# Side-chain swaps in an antibody Fv against a DUF2188 domain protein

The target was a DUF2188 domain-containing protein from Alphaproteobacteria.

Target sequence: MTDFTVVARHGLWMLVDDEDDAELGAYASQAEALKAAGDHARVDQEPRHVLIQDPGGDWDEELVEPAPLH

Starting Fv, numbered sequentially along each chain: VH: EVQLVQSGAEVKKPGASVKVSCKASGYTFTDRALHWVRQAPGQGLEWMGRINASSGDTNYAQKFQGRVTMTRDTSISTAYMELSRLRSDDTAVYYCARSTSPYWGQGTLVTVSS VL: QSVLTQPPSVSEAPRQRVTISCSGSSSNSGRYGIHWYQQLPGKAPKLLIYYNNKRPAGVSDRFSGSKSGTSASLAISGLQSEDEADYYCAALDARDFQAVFGGGTKLTVL

Every structure and binding outcome here came from prediction, and none from measurement.

## 1. Light G33E

Light Gly33, in CDR-L1, only grazed target Glu61. Compared with the starting design, the first baseline, G33E produced looser predicted binding and was discarded. The mutant could not be placed reliably on the target, perhaps because it put a carboxylate near an acidic residue.

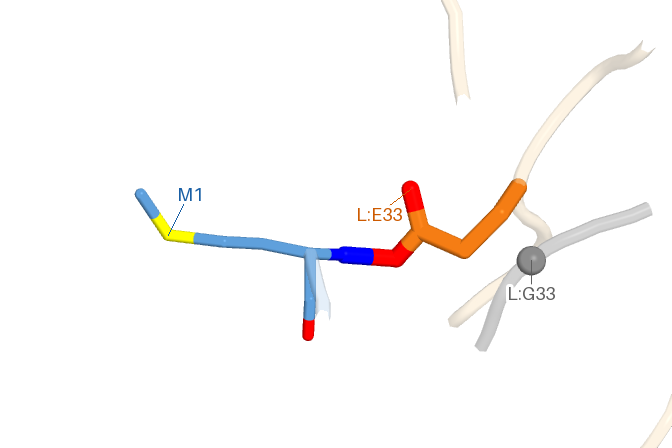
Light G33E is shown with target Met1, with the old side chain in gray, the new one in orange and the target in blue. Each close-up shows one of several predicted models, with close polar atoms joined by dashes; the text goes by what most predictions agree on, which may be fewer bonds.

## 2. Heavy R98S and light A57L

Heavy Arg98, in CDR-H3, formed salt bridges with target Asp54 and Asp60, while light Ala57, in CDR-L2, brushed target Asp58. Together the swaps tended to worsen predicted binding, and the baseline stood. No dependable pose emerged. Losing the positive charge was a plausible cause, although the leucine may have contributed.

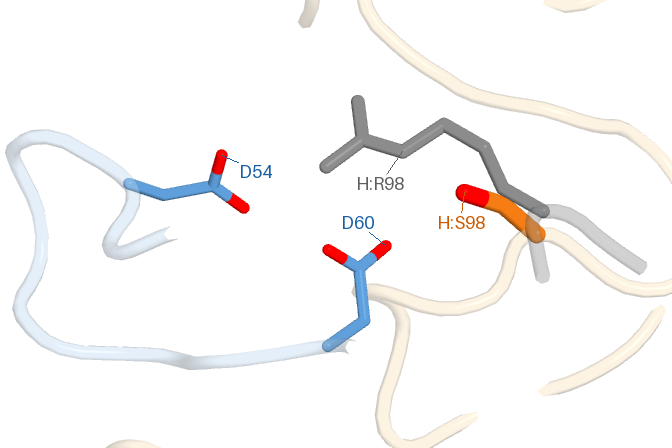
Heavy R98S is laid onto the earlier pose, with target Asp54 and Asp60.

## 3. Light Y50T

Light Tyr50, a framework residue, lay against target Leu51 and Trp59 and hydrogen-bonded to the latter. Y50T was flagged as probably tighter than the baseline in the model, and was carried forward.

The threonine rested on target Trp59 and Asp60, and heavy Thr100 gained hydrogen bonds to that aspartate. Some polar contacts of heavy Arg32 and Arg98 were lost, and heavy Asp57 came near the like-charged target Glu65. The smaller side chain may have let the target's strand settle more comfortably against CDR-H3.

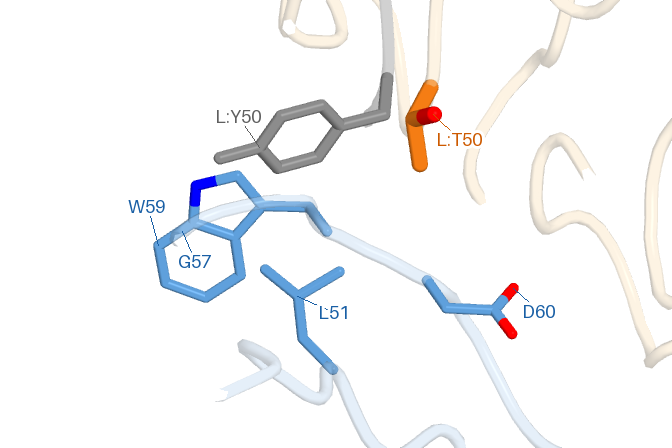
Light Y50T is shown with target Leu51, Gly57, Trp59 and Asp60.

## 4. Light L92Y/A94L

In CDR-L3, light Leu92 leaned on target Glu61, Glu62 and Leu63, and light Ala94 on target Pro47 and His49. When L92Y/A94L was modeled, the complex was greatly destabilized, so neither swap was kept. Its pose was uncertain. Both replacements added bulk to a loop already touching the target, which suggested crowding.

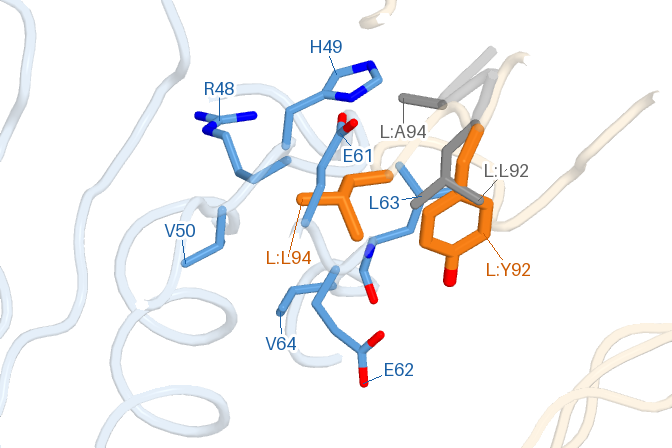
Light L92Y/A94L is laid onto the earlier pose, with target Arg48 to Val50 and Glu61 to Val64.

## 5. Heavy S99Y and light T50R

Heavy Ser99, in CDR-H3, hydrogen-bonded to target Glu62 and the backbone of target Glu61, while light Thr50 met target Trp59 and Asp60. The pair likely made the Fv a far looser binder, by prediction, and was dropped. No credible pose was found. Either large side chain might have obstructed the strand, however well arginine's charge matched it.

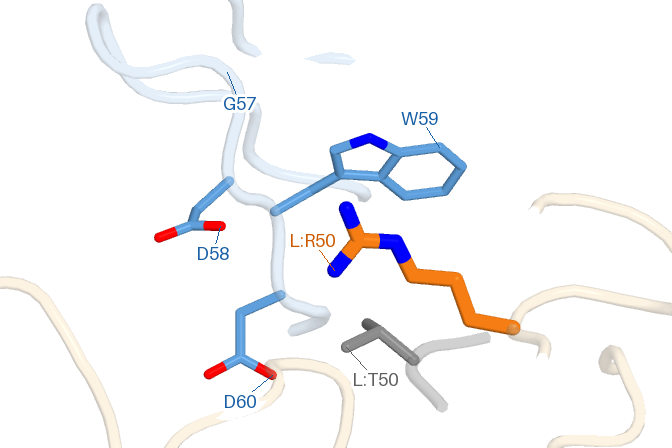
Light T50R is shown with target Gly57, Asp58, Trp59 and Asp60.

## 6. Heavy A33Y and light Y32L

Heavy Ala33, in CDR-H1, made a backbone hydrogen bond to target Glu62. Light Tyr32, in CDR-L1, skimmed target His49 and Glu61. Predicted affinity after these swaps stood far above that of the baseline, and both were adopted.

The new tyrosine lay against target Glu62, whereas the leucine held no lasting contact. Heavy His35 gained a hydrogen bond to target Glu62, heavy Arg50 reached target Leu63, and heavy Arg32 recovered its salt bridge with target Asp54. The ring may have filled space that alanine left empty, though this mutant could not divide the credit.

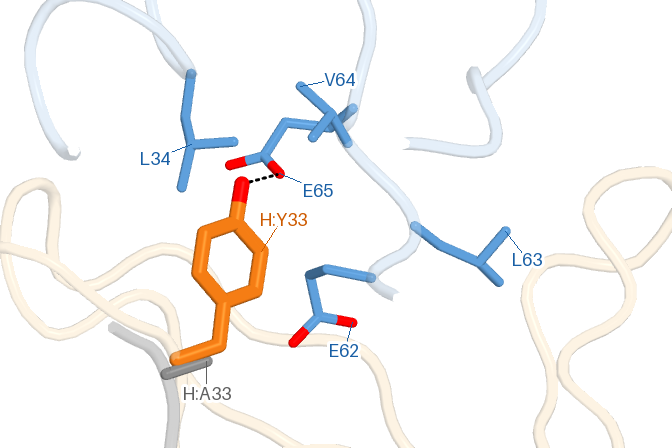
Heavy A33Y is shown with target Leu34 and Glu62 to Glu65.

## 7. Light L92G/F97Y

Light Leu92 covered target Glu61 to Leu63, and light Phe97, also in CDR-L3, touched target Pro47, Leu63 and Glu65. Against the baseline, L92G/F97Y produced much looser predicted binding and was rejected. The mutant had no well-defined pose. Glycine removed a nonpolar side chain and tyrosine brought a hydroxyl to a partly hydrophobic patch, so either could have been responsible.

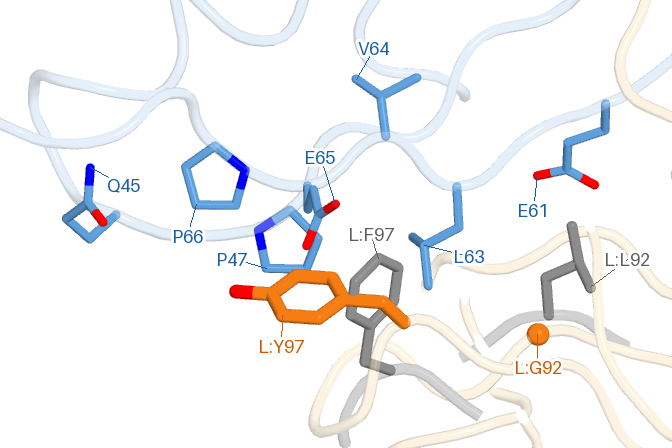
Light L92G/F97Y is shown with target residues including Pro47, Glu61, Leu63 and Glu65.

## 8. Light A94L

Light Ala94 nestled against target Pro47 and His49, with a backbone hydrogen bond to the histidine. On its own, A94L tended to worsen predicted binding sharply, and the baseline was retained. Again no trustworthy pose resulted. A backbone bond requires close approach, which probably left too little room for leucine. This swap might also have sufficed to explain mutant 4.

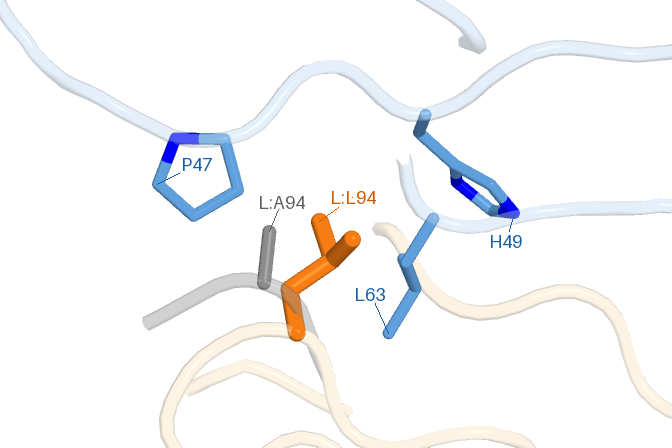
Light A94L is shown with target Pro47, His49 and Leu63.

## 9. Heavy Y33R and light Y51S

Heavy Tyr33 rested on target Glu62. Light Tyr51, in CDR-L2, hydrogen-bonded to the backbone of target Met1 and Thr2 and contacted those residues, along with target Leu51 and Glu61. The mutant was flagged as probably far looser than the baseline in prediction, and was set aside.

The Fv took a different pose. Arginine formed salt bridges with target Asp60 and Glu62 and a hydrogen bond to target Gln30, while serine made no sustained contact. The new ion pairs apparently could not compensate for losing both aromatic rings.

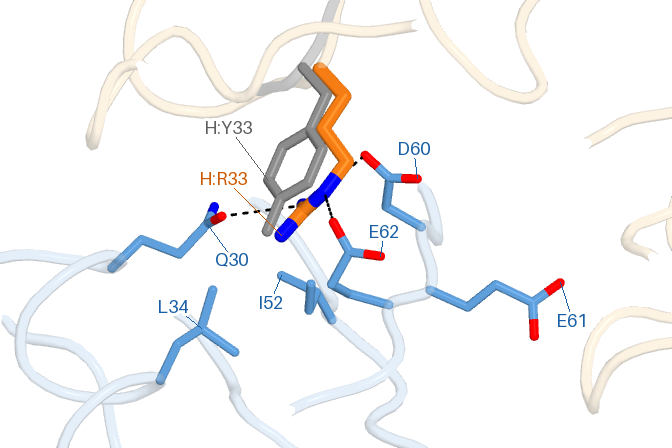
Heavy Y33R is shown with the old binder laid onto the new pose, near target Gln30, Asp60 and Glu62.

## 10. Light D93E

Light Asp93, in CDR-L3, made glancing contact with target His49 and Leu63. When D93E was modeled, the complex was essentially unaffected, and aspartate stayed. The glutamate only brushed target Leu63, and light Arg31 gained contact with target His49. A longer acid probably mattered little at so peripheral a position.

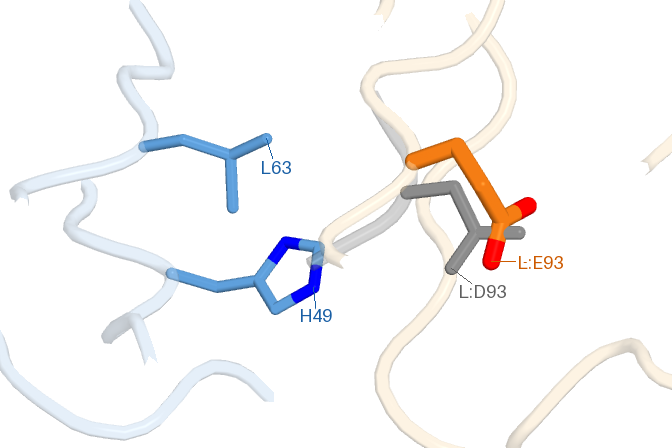
Light D93E is shown with target His49 and Leu63.

## 11. Heavy S99T and light D93L

Heavy Ser99 hydrogen-bonded to target Glu62 and the backbone of target Glu61, while light Asp93 grazed target His49 and Leu63. These swaps likely left the modeled Fv neither tighter nor looser, and were not retained.

Threonine kept the bond to target Glu62 and pressed against that residue, but lost the backbone bond. Leucine hardly reached target Leu63. Light Arg31 gained contacts, including a salt bridge with target Glu19, and light Ala94 lost its packing against target His49. A small hydroxyl side chain seemed adequate at heavy 99, though opposing effects may have cancelled.

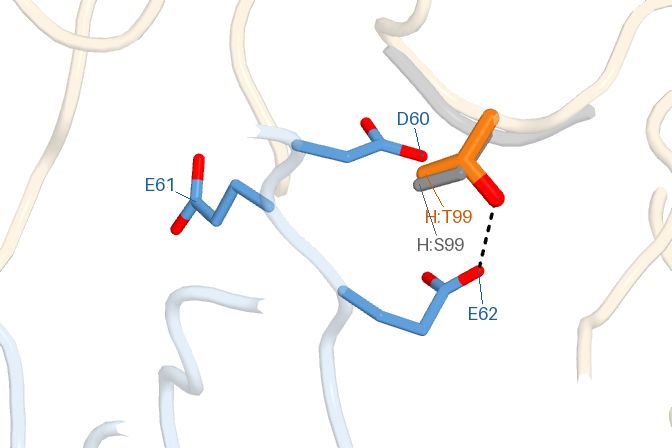
Heavy S99T is shown with target Asp60, Glu61 and Glu62.

## 12. Heavy Y33S

The ring of heavy Tyr33 lay along target Glu62. Predicted affinity after Y33S stood below that of the baseline, so tyrosine remained.

Serine hydrogen-bonded to target Glu62 through both backbone and side chain. However, heavy His35 and Arg50 lost their bonds to that glutamate, and the arginine also let go of the backbone of target Leu63. The ring seemed to support a polar network worth more than serine's direct bonds.

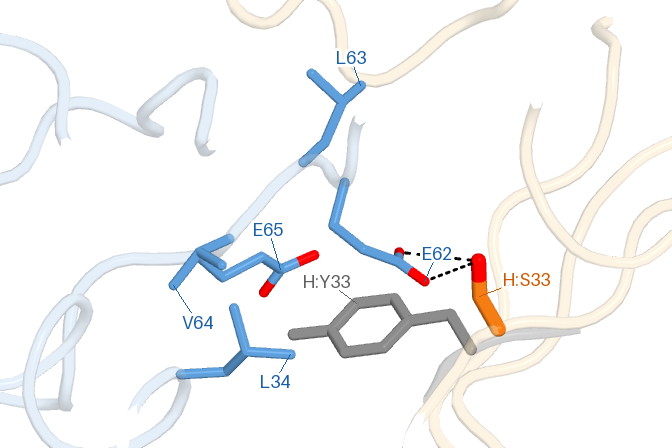
Heavy Y33S is shown with target Leu34 and Glu62 to Glu65.

## 13. Light L92S

Light Leu92 spanned target Glu61, Glu62 and Leu63. L92S produced looser predicted binding than the baseline and was abandoned. Serine reached only target Leu63, and heavy Ser99 lost its bond to the backbone of target Glu61, amid other contact shifts. Leucine probably supplied the right amount of nonpolar bulk, a reading consistent with the glycine and tyrosine double mutants.

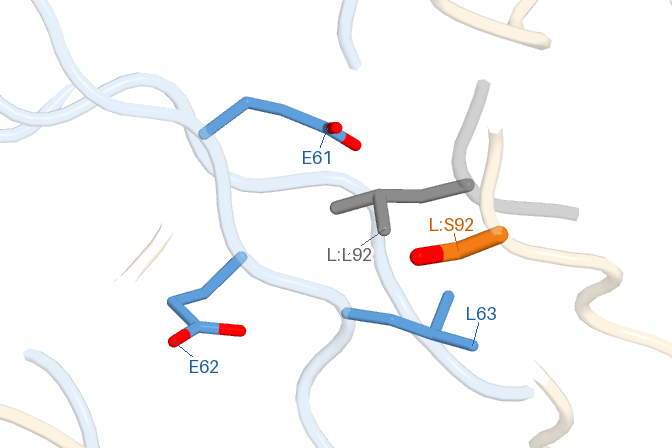
Light L92S is shown with target Glu61, Glu62 and Leu63.

## 14. Heavy N52D

Heavy Asn52, in CDR-H2, had no persistent contact with the target. N52D tended to worsen predicted binding severely, and was not kept.

The aspartate made no steady contact either, yet heavy Ser99 and Thr100 lost their bonds to the backbone of target Glu61, and heavy Arg50 no longer rested on target Leu63. Direct contacts offered no explanation, but repulsion from the acidic target could have acted at a distance.

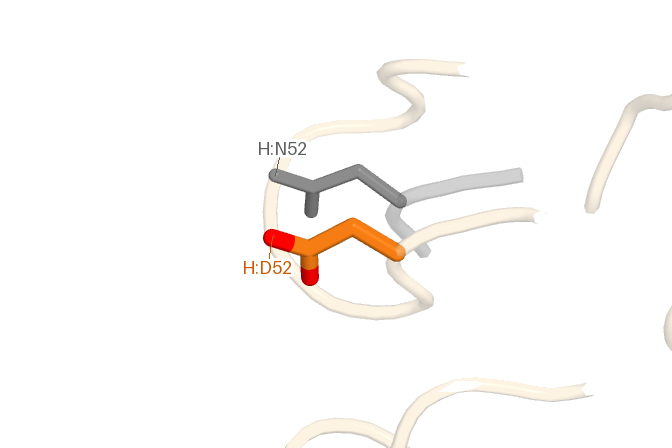
Heavy N52D is shown with the old binder laid onto the new pose and no target residue near enough to draw.

## 15. Heavy P102A

Heavy Pro102, in CDR-H3, made no regular contact with the target. P102A was flagged as probably tighter in the model, and became the baseline.

Alanine also stayed clear of the target. Heavy Thr100 lost its hydrogen bonds to target Asp60, and heavy Arg50 its packing against target Leu63, so these changes did not explain the gain. Removing proline's backbone constraint may have let the loop relax.

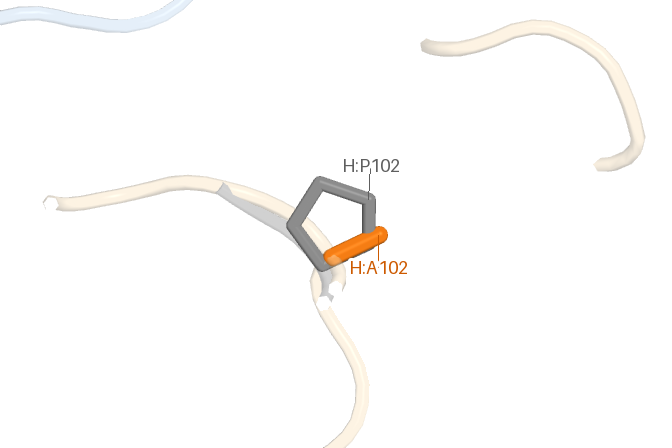
Heavy P102A is shown, with no target residue near enough to draw.

## 16. Heavy Y33A

In this baseline, heavy Tyr33 lay against target Glu62 and Glu65 and hydrogen-bonded to the latter. When Y33A was modeled, the complex was strongly destabilized, and tyrosine was retained.

Alanine offered only a backbone bond to target Glu62. Heavy His35 lost its bond to that residue, and heavy Arg50 its bond to the backbone of target Leu63. New bonds from heavy Thr100 and Ser101 to target Asp60 did not compensate. This isolated reversal suggested that tyrosine had supplied much of the gain in mutant 6.

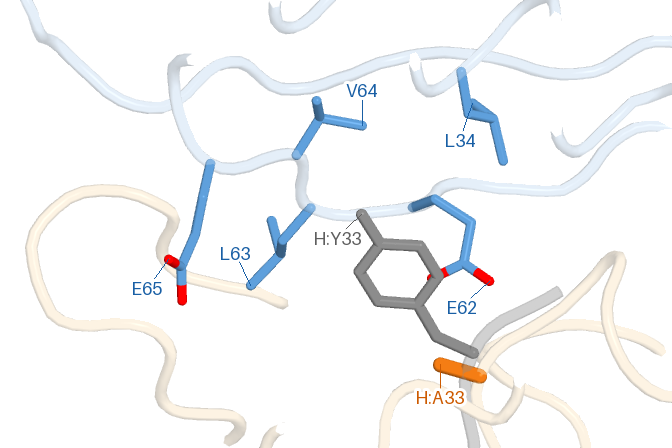
Heavy Y33A is shown with target Leu34 and Glu62 to Glu65.

## 17. Heavy Y33A/N52D

Heavy Tyr33 contacted target Glu62 and Glu65, and both it and heavy Asn52 now hydrogen-bonded to target Glu65. Y33A/N52D likely made the Fv a far looser binder in prediction, leaving the baseline unchanged. No convincing pose was obtained. Each swap had been unfavorable alone, and together they probably left target Glu65 facing a like charge in place of its hydrogen-bond donors.

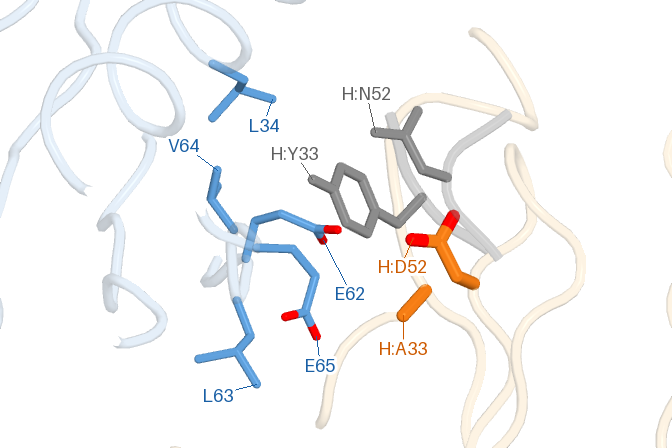
Heavy Y33A/N52D is shown with target Leu34 and Glu62 to Glu65.

## What the target favored

The best design was mutant 15, carrying heavy A33Y/P102A and light Y32L/Y50T. Its interface was modeled with confidence, and its predicted binding was far better than at the start.

Final sequence: VH: EVQLVQSGAEVKKPGASVKVSCKASGYTFTDRYLHWVRQAPGQGLEWMGRINASSGDTNYAQKFQGRVTMTRDTSISTAYMELSRLRSDDTAVYYCARSTSAYWGQGTLVTVSS VL: QSVLTQPPSVSEAPRQRVTISCSGSSSNSGRLGIHWYQQLPGKAPKLLITYNNKRPAGVSDRFSGSKSGTSASLAISGLQSEDEADYYCAALDARDFQAVFGGGTKLTVL

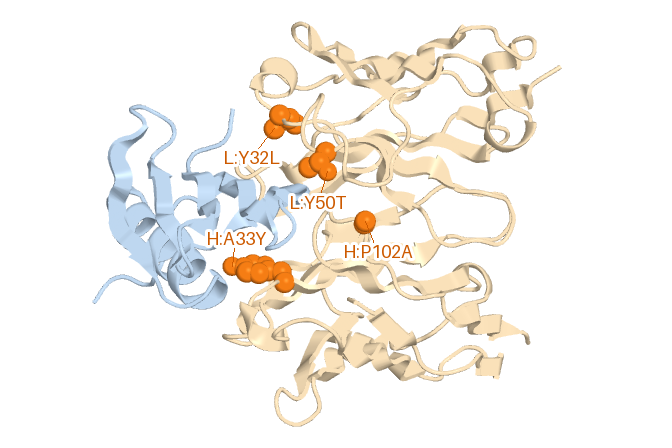
The final complex is shown with the target in pale blue, the binder in pale orange and the changed side chains as orange spheres.

The predictions favored a binder that met the target's acidic stretch, Asp54 to Glu65, with positive charges and hydrogen-bond donors. Heavy Arg32 and Arg98 paired with target Asp54 and Asp60, heavy His35 and Ser99 with target Glu62, and heavy Arg50 and Asn52 with target Glu65. Tyrosine at heavy 33 had the clearest support, outperforming both serine and alanine.

On the light chain, the predictions favored a compact threonine at 50, leucine at 92 and alanine at 94. Light Tyr51 covered the target's N-terminus and light Phe97 its Pro47 and Leu63, though neither was varied alone. Light 93 appeared tolerant, and alanine was preferred to proline at heavy 102, away from the contact surface.

The changes to avoid, according to the predictions, were new acids at light 33 or heavy 52, extra bulk at light 94, and small side chains at heavy 33 or light 92.